The starting design is an antibody Fv modelled against a gamma-glutamylcyclotransferase family protein from Chitinibacteraceae. VH rests mainly on target loops, while VL covers a largely helical patch.

Target: MSELVFVYGTLKQGCSNHHWMDKAPCLGSASTVAHYALYTIQYPFLYDGQALYPVEGEVYRVSMAGLHKLDILEAHPDDYCRRQIPVRLSDGAVVQAWTYFHPQPTGVLLERGVFEEVRR

Starting design: VH: EVQLVESGGGLVQPGGSLRLSCAASGFTFSSYYMHWVRQAPGKGLEWVASIDPSDGSTSYADSVKGRFTISADTSKNTAYLQMNSLRAEDTAVYYCARDSDLPFWEYLFAYWGQGTLVTVSS VL: DIQMTQSPSSLSASVGDRVTITCRASQSIKADLAWYQQKPGKAPKLLIYSAIFLQSGVPSRFSGSRSGTDFTLTISSLQPEDFATYYCQQYLNVPTTFGQGTKVEIK

This is the structural model for those sequences.
């Protein structure tokens, strides 16, 4: 019926692809329990081949149709691959949320797990 | 209601110069990128140049770098394209365009003017 | 630079037909693809942005889809006013680039 999605990149509120969330309710800011790596060009790549830092983002509640719509943006499974991971909400609660990973990141490795979108 | 009106097109000899204007209304001019997109007769669309009127930053297609200059006058709500050293291949309808209302979508052309024809011929 | 290749370059169709136009990007552009309609003597009109989102005021018979670097514009039931040239555009990278266009003509 509904699914939780953790977004860390251009899907975040105020970012270029946020309209793909289609006004889905936001549960608030969150961070990943496990450590990963973020690489970026104009948009980020979440990579689980290096355990560097927790990644910061936001959790949304989406319908199954909403999740499949996000799969279009991320070209799942041929480009980004999603899986459920534990993420910690700002109130300390841990939830399982779908998160898009990339097996072959490119660009600049970020020093911390925070993506900030810049103008083109 | 967003409106963009181009003017300044005409016939010019190779090597000549021409200045196009795009008068804008119906929106806060400094809040949106302004663009020039051209279309040669019977051909497709080609992006030419862009400007952020808030800080004056610009970008250009390689085909026009060094010859064309985009500028904006926020007091007149007008963008300009100064075209120098014109060549026959610059013959086209030149459209002024504005980006969309979506954040970070400066190159999504949601609004277009009617176009102005530039003909470069002996 | 990112090249956008449209196919077909032209097609003939009748009112009521389902029409599909394709556009392929030379590298990943995610979903940063727009579709424009242009009638003779007129400026282009934005139809679809972000590959699948319908611009305000555009009839629901228009739709977009994405599979990897392949994008499609579909007109579910062609109307007389839909005979035009259609262009795709990638707007992920500067320089932003357009496909060469697809002319949809009356049969």
């Amino acid at each position: 019926m509904s699914e939780l999605v953790f977004v860390y990149g251009t899907l975040k509120q105020g970012c270029s692809n946020h309209h793909w969330m289609d006004k889905a309710p936001c549960l608030g800011s969150a961070s990943t329990v496990a450590h990963y790596a973020l690489y970026t060009i104009q948009y980020p790549f979440l990579y689980d081949g290096q355990a560097l830092y927790p990644v910061e983002g936001e959790v949304y509640r989406v319908s199954m149709a909403g999740l499949h719509k996000l799969d279009i943006l991320e070209a799942h499974p041929d480009d980004y691959c999603r899986r459920q991971i534990p993420v910690r909400l700002s109130d300390g609660a841990v939830v399982q949320a779908w998160t898009y990973f990339h097996p072959q990141p490119t660009g600049v490795l970020l020093e911390r797990g925070v993506f900030e979108e810049v103008r083109r | 209601e967003v409106q963009l009106v181009e003017s300044g097109g005409g016939l010019v000899q190779p090597g000549g110069s021409l200045r196009l204007s795009c008068a804008a209304s119906g929106f806060t001019f400094s809040s949106y990128y302004m663009h020039w997109v051209r279309q040669a007769p019977g051909k497709g669309l080609e992006w030419v140049a862009s400007i952020d009127p808030s800080d004056g930053s610009t970008s250009y297609a390689d085909s026009v770098k060094g010859r064309f200059t985009i500028s904006a006058d926020t007091s007149k709500n007008t963008a300009y394209l100064q075209m120098n050293s014109l060549r026959a291949e610059d013959t086209a309808v030149y459209y002024c365009a504005r980006d969309s209302d979506l954040p970070f979508w400066e190159y999504l052309f949601a609004y277009w003017g009617q176009g102005t024809l530039v003909t470069v011929s002996s | 630079d990112i090249q956008m290749t449209q196919s077909p370059s032209s097609l003939s169709a009748s009112v009521g037909d389902r029409v599909t136009i394709t556009c392929r990007a030379s590298q990943s552009i995610k979903a940063d693809l727009a579709w424009y309609q242009q009638k003779p003597g007129k400026a282009p009109k934005l139809l679809i942005y972000s590959a699948i989102f319908l611009q305000s005021g555009v009839p629901s018979r228009f739709s977009g889809s994405r599979s990897g670097t392949d994008f499609t514009l579909t007109i579910s039931s062609l109307q007389p006013e839909d005979f035009a040239t259609y262009y795709c555009q990638q707007y992920l990278n500067v320089p932003t680039t357009f496909g060469q266009g697809t002319k949809v003509e009356i049969k």

Residues are numbered sequentially along each chain, not by an antibody scheme. Every structure and binding outcome here is computed rather than measured.

VH Phe104 lies against target Cys15, Ser16 and Glu117 through Arg119, and VH Trp105 hydrogen-bonds to the target Ser16 backbone. VH Asp52 and Glu106 form salt bridges with target Arg119, as VL Asp32 does with target Arg120. VL Ala31, Ser50, Ile52 and Phe53 gather around target Trp20, while VL Lys30 reaches target Tyr43 and Glu74.

## Variant 1

With VL Ser50Tyr, the binder is predicted to bind the target far less avidly. The serine, in CDR-L2, hydrogen-bonds to target His19 and fits against both His19 and Trp20. The tyrosine variant has no reliable pose, which suggests that a large ring cannot be accommodated here. The starting design remains the current lead.

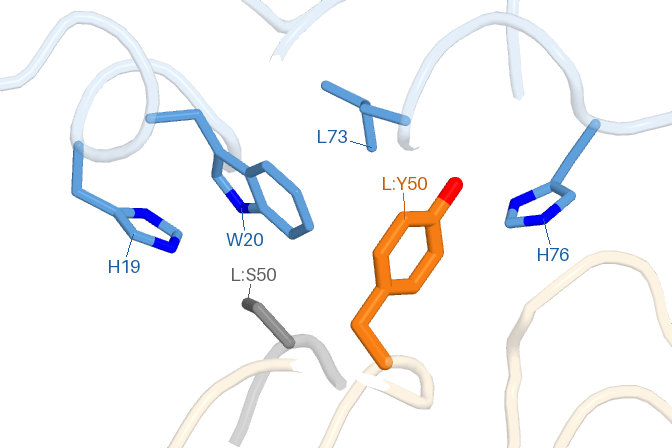
VL Ser50Tyr is shown with the old side chain gray, the new one orange, and target His19, Trp20, Leu73 and His76 blue. In every panel, a dashed line is a polar contact in that particular model; the description keeps to bonds found in a majority of the models.

## Variant 2

VH Leu102Tyr + VL Lys30Pro + VL Phe53Ile makes predicted binding much worse. VH Leu102 only grazes target His19, but VL Lys30 pairs with target Glu74, and VL Phe53 covers target His19, Trp20 and Lys69. Proline removes a charge and constrains CDR-L1, while isoleucine gives up an aromatic face. No dependable complex emerges, and the loss cannot be assigned to one substitution.

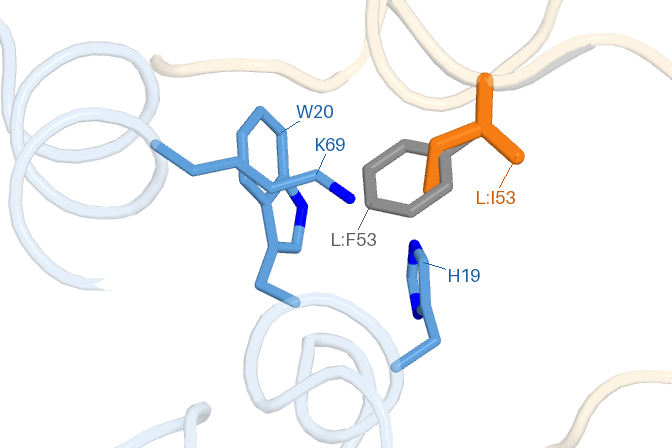
VL Phe53Ile is overlaid on the current lead's pose beside target His19, Trp20 and Lys69.

## Variant 3

Computed binding after VH Tyr33Val + VH Phe104Met + VL Ser50Phe is far worse than that of the current lead. The variant cannot be placed with confidence. Methionine replaces a ring that spans two target loop segments, and valine replaces a residue that just brushes target Arg119 and Arg120. Another ring at VL position 50 is a plausible culprit, although the VH substitutions may contribute.

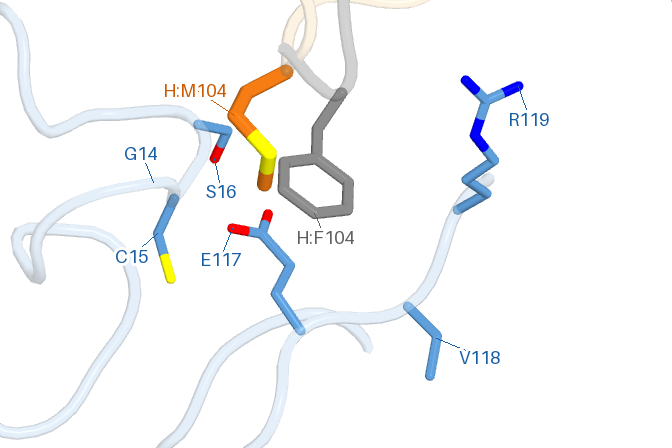
VH Phe104Met is overlaid on the current lead's pose among target Gly14 to Ser16 and Glu117 to Arg119.

## Variant 4

Judged against the current lead, the VL Leu92Asp variant's predicted hold is neither firmer nor looser. The CDR-L3 leucine rests on target Tyr43, and its backbone hydrogen-bonds to target Gln42, whereas aspartate merely skims target Arg120. VL Lys30 also loses its salt bridge and VL Phe53 leaves target Lys69, while VH Leu102 settles onto target His19. The contacts do not explain why these losses cost so little. Leucine is retained.

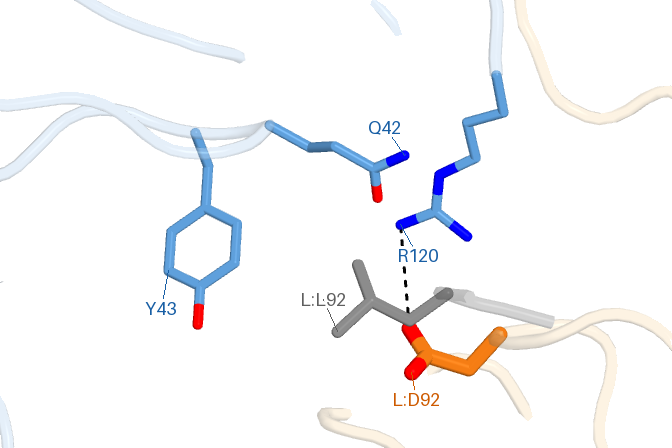
VL Leu92Asp is shown with target Gln42, Tyr43 and Arg120.

## Variant 5

For modelled binding, VH Asp52Asn is essentially neutral. The CDR-H2 aspartate forms a salt bridge with target Arg119, and the uncharged amide makes no lasting contact. That bridge appears dispensable, perhaps because VH Glu106 also pairs with the arginine. The current lead is unchanged.

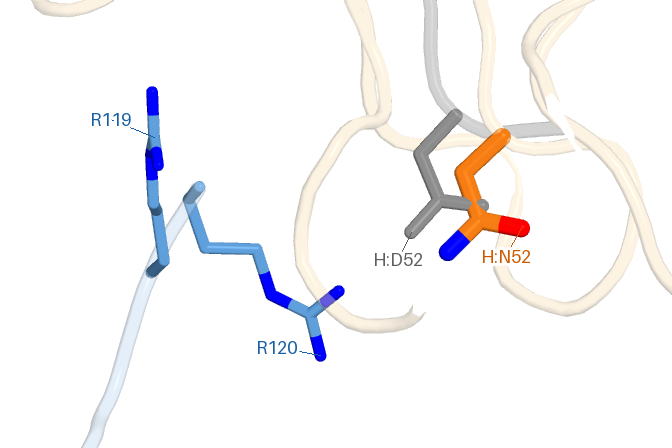
VH Asp52Asn is shown near target Arg119 and Arg120.

## Variant 6

With VL Ser28Glu + VL Ser50Tyr + VL Leu92Asp, the binder is expected to bind far less avidly. No convincing pose is found. VL Ser28 is peripheral, lightly touching target Tyr43 and Asp79, and Leu92Asp was neutral alone. Ser50Tyr was highly damaging alone, so it probably suffices to explain the result.

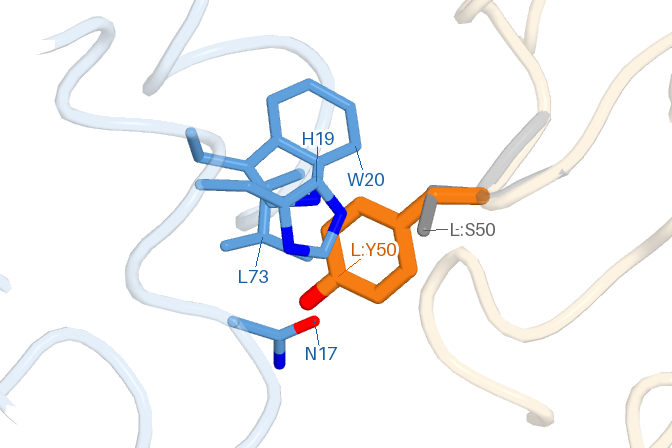
VL Ser50Tyr is superimposed on the current lead's pose with target Asn17, His19, Trp20 and Leu73.

## Variant 7

VL Lys30Leu + VL Ser50Tyr + VL Asn93Leu makes computed binding far worse. Leucine at VL position 30 cannot form the salt bridge to target Glu74, while VL Asn93 has only a glancing contact with target Gln42 to lose. The pose is again uncertain, and the presence of Ser50Tyr prevents any judgment of either leucine.

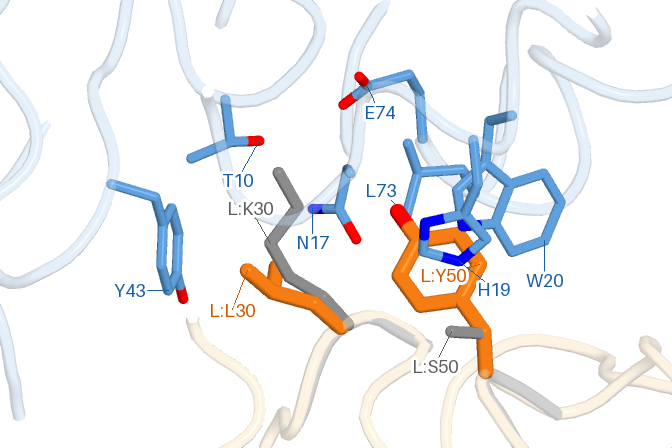
VL Lys30Leu and Ser50Tyr are superimposed on the current lead's pose near target His19, Trp20, Tyr43 and Glu74.

## Variant 8

Predicted binding after VL Ala31Val is much worse than that of the current lead. The CDR-L1 alanine sits against target Trp20, and with valine no trustworthy arrangement is found. Valine adds only two methyl groups, but it branches next to the backbone, so the likely explanation is a tight fit with no room to spare.

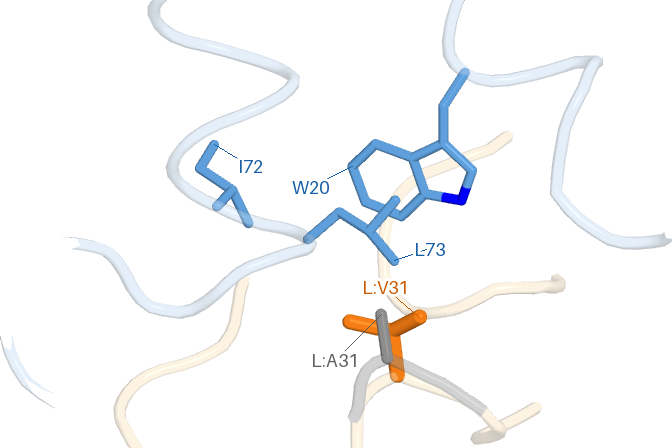
VL Ala31Val is shown beside target Trp20, Ile72 and Leu73.

## Variant 9

Compared with the current lead, the VH Tyr107Glu + VL Lys30Arg variant has a firmer predicted hold. Arginine preserves the lysine's packing against target Tyr43 and its salt bridge to target Glu74. Its flat guanidinium group may suit both a ring and a carboxylate. Neither residue at VH position 107 makes steady contact in these models, although glutamate could complement the target's arginines from a distance.

The contacts do not reveal which substitution helps. Both are carried forward in the new current lead.

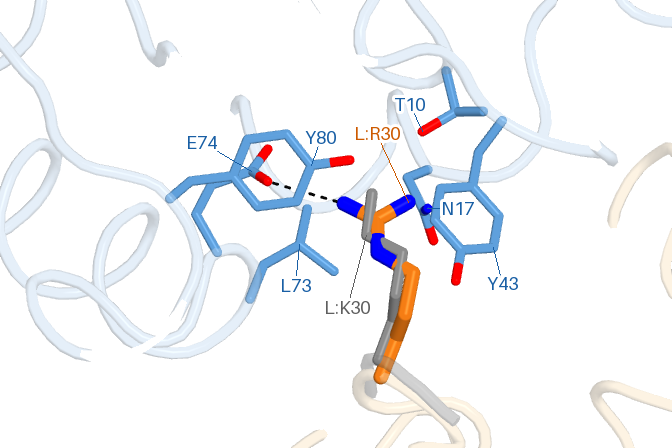
VL Lys30Arg is shown among target residues including Tyr43, Leu73 and Glu74.

## Variant 10

For predicted binding, VH Trp105Asn + VH Glu106Tyr + VL Leu92Ser is strongly beneficial. In CDR-H3, Asn105 keeps the hydrogen bond to the target Ser16 backbone but sheds the tryptophan's packing, which in the current lead involves target Ser16 and Arg120. VH Tyr106 exchanges a salt bridge with target Arg119 for packing against target Arg120 and a hydrogen bond to its backbone. VH Pro103 also gains contact with target Gly14.

VL Ser92 loses the leucine's contact with target Tyr43, and the backbones of VL residues 91 and 92 release their hydrogen bonds to target Arg120. That arginine thus trades VL partners for the new VH tyrosine, which may seat the Fv better, though no substitution can be credited alone. All three enter the current lead.

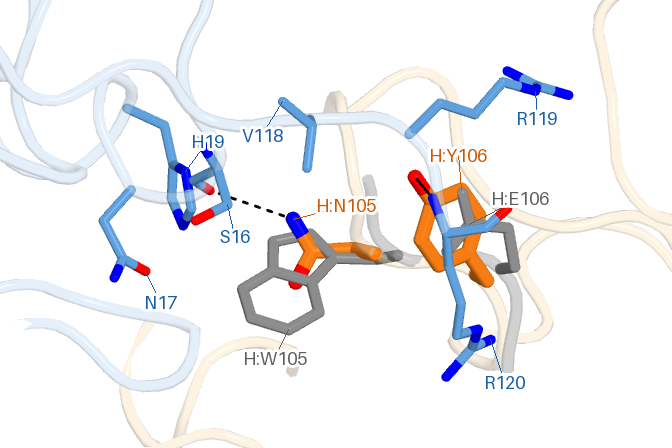
VH Trp105Asn and Glu106Tyr are shown with target Ser16, Asn17, His19 and Val118 to Arg120.

## Variant 11

With VL Ile52Arg, the binder is predicted to bind much less avidly. The CDR-L2 isoleucine nestles against target Trp20, Lys69 and Ile72, and the arginine variant finds no well-defined pose. A long, positive side chain probably suits neither the nonpolar surface nor the neighbouring lysine. Isoleucine stays.

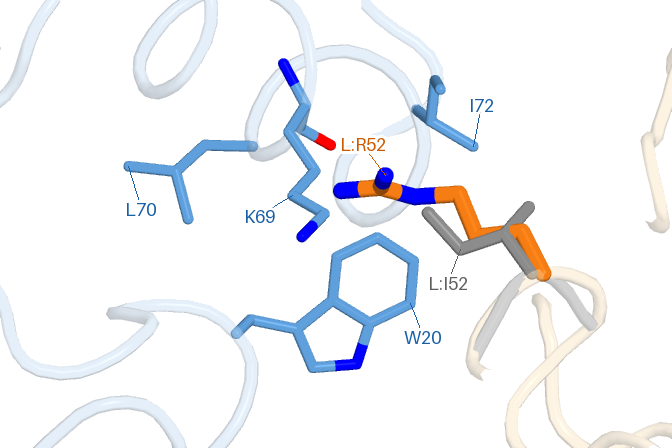
VL Ile52Arg is overlaid on the current lead's pose with target Trp20, Lys69, Leu70 and Ile72.

## Variant 12

VL Val94Ile makes no appreciable difference to computed binding. The extra carbon turns a marginal contact between this CDR-L3 residue and target Arg120 into packing, but so small an addition against a flexible side chain apparently counts for little. The current lead keeps valine.

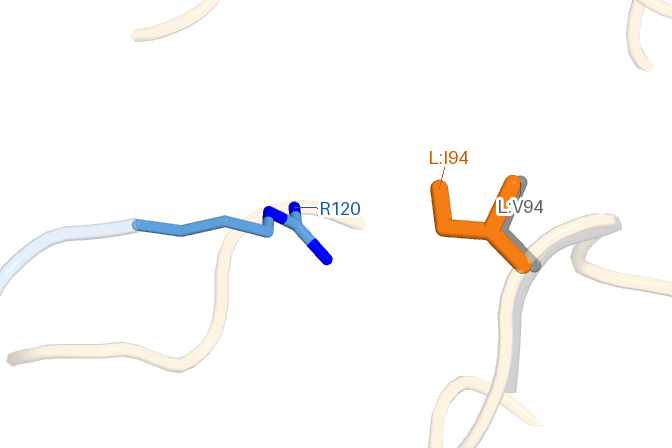
VL Val94Ile is shown beside target Arg120.

## Variant 13

Modelled binding after VH Phe104Tyr is on par with that of the current lead. The ring still contacts target Cys15, Ser16 and Glu117 through Arg119, and tyrosine adds a hydrogen bond to the Glu117 backbone. That bond may only repay the cost of removing water from the hydroxyl. Phenylalanine is retained.

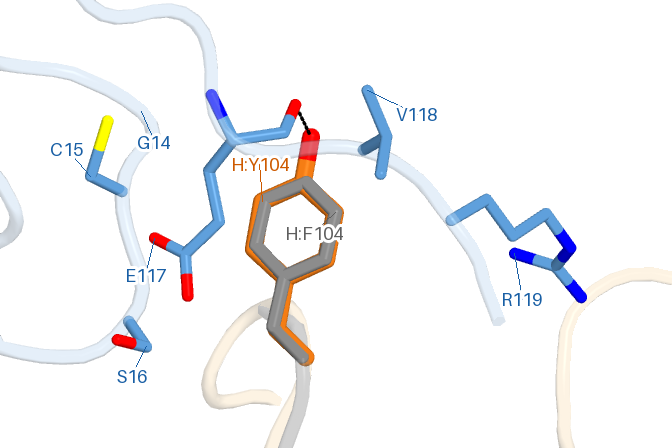
VH Phe104Tyr is shown among target Gly14 to Ser16 and Glu117 to Arg119.

## Variant 14

Judged against the current lead, the VH Tyr33Asp variant's predicted hold is about the same. This CDR-H1 position exchanges a hydrogen bond to the target Arg120 backbone for a salt bridge with target Arg119. Meanwhile VH Tyr106 loses its own hydrogen bond to target Arg120, and VL Ile52 loses contact with target Ile72. The gain and losses seem to cancel, and the substitution is not kept.

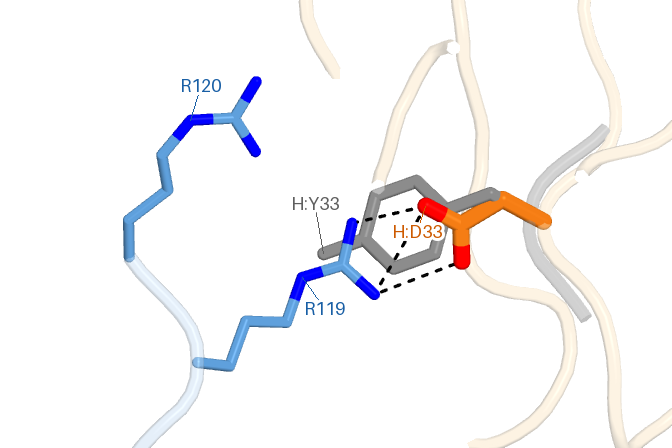
VH Tyr33Asp is shown with target Arg119 and Arg120.

## Variant 15

For predicted binding, VH Asn105Lys is beneficial. Lysine lies against target Ser16 instead of hydrogen-bonding to its backbone, while VH Pro103 loses contact with target Gly14 and VH Phe104 with target Ser16. These changes do not readily explain the gain, but they suggest that the hydrogen bond is not essential. The substitution is carried forward.

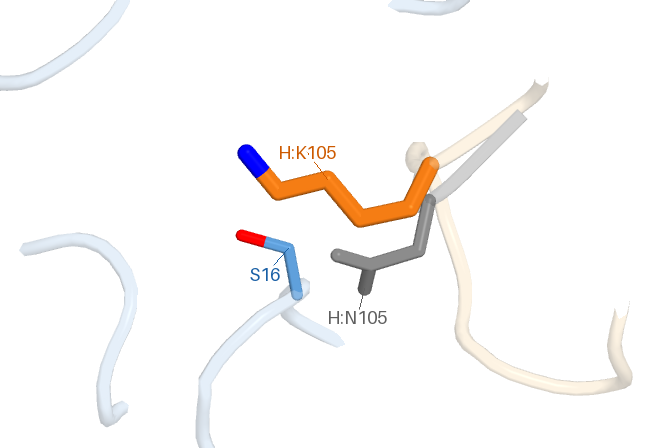
VH Asn105Lys is shown beside target Ser16.

## The final design and what the target favors

Variant 15 is the best design overall and is predicted to bind far better than the start, with a confidently modelled interface. It carries VH Trp105Lys + VH Glu106Tyr + VH Tyr107Glu + VL Lys30Arg + VL Leu92Ser.

Final design: VH: EVQLVESGGGLVQPGGSLRLSCAASGFTFSSYYMHWVRQAPGKGLEWVASIDPSDGSTSYADSVKGRFTISADTSKNTAYLQMNSLRAEDTAVYYCARDSDLPFKYELFAYWGQGTLVTVSS VL: DIQMTQSPSSLSASVGDRVTITCRASQSIRADLAWYQQKPGKAPKLLIYSAIFLQSGVPSRFSGSRSGTDFTLTISSLQPEDFATYYCQQYSNVPTTFGQGTKVEIK

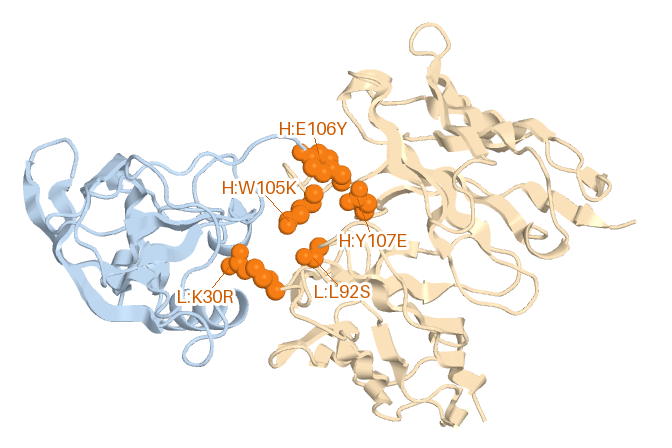
The final complex is shown with the target pale blue, the binder pale orange, and side chains that differ from the start as orange spheres.

Around target His19 and Trp20, the predictions favor a close fit: small side chains at VL positions 31 and 50, flanked by nonpolar VL Ile52 and aromatic VL Phe53. Nearby, the best design places VL Arg30 against target Tyr43 and Glu74, while framework residue VL Arg66 hydrogen-bonds to the backbone of target Ile72 and Leu73.

On the target's loops, the predictions favor a CDR-H3 with either phenylalanine or tyrosine at VH position 104, and lysine over asparagine at 105. VH Tyr106 and Glu107, each introduced alongside other substitutions, both engage target Arg120 in the final model, the glutamate now through a salt bridge. Adding or removing a single salt bridge to target Arg119 changes little, and VL positions 92 and 94 tolerate some variation.

The changes to avoid lie beside target Trp20, where branching at VL position 31, a ring at 50 or an arginine at 52 each sharply weakens predicted binding.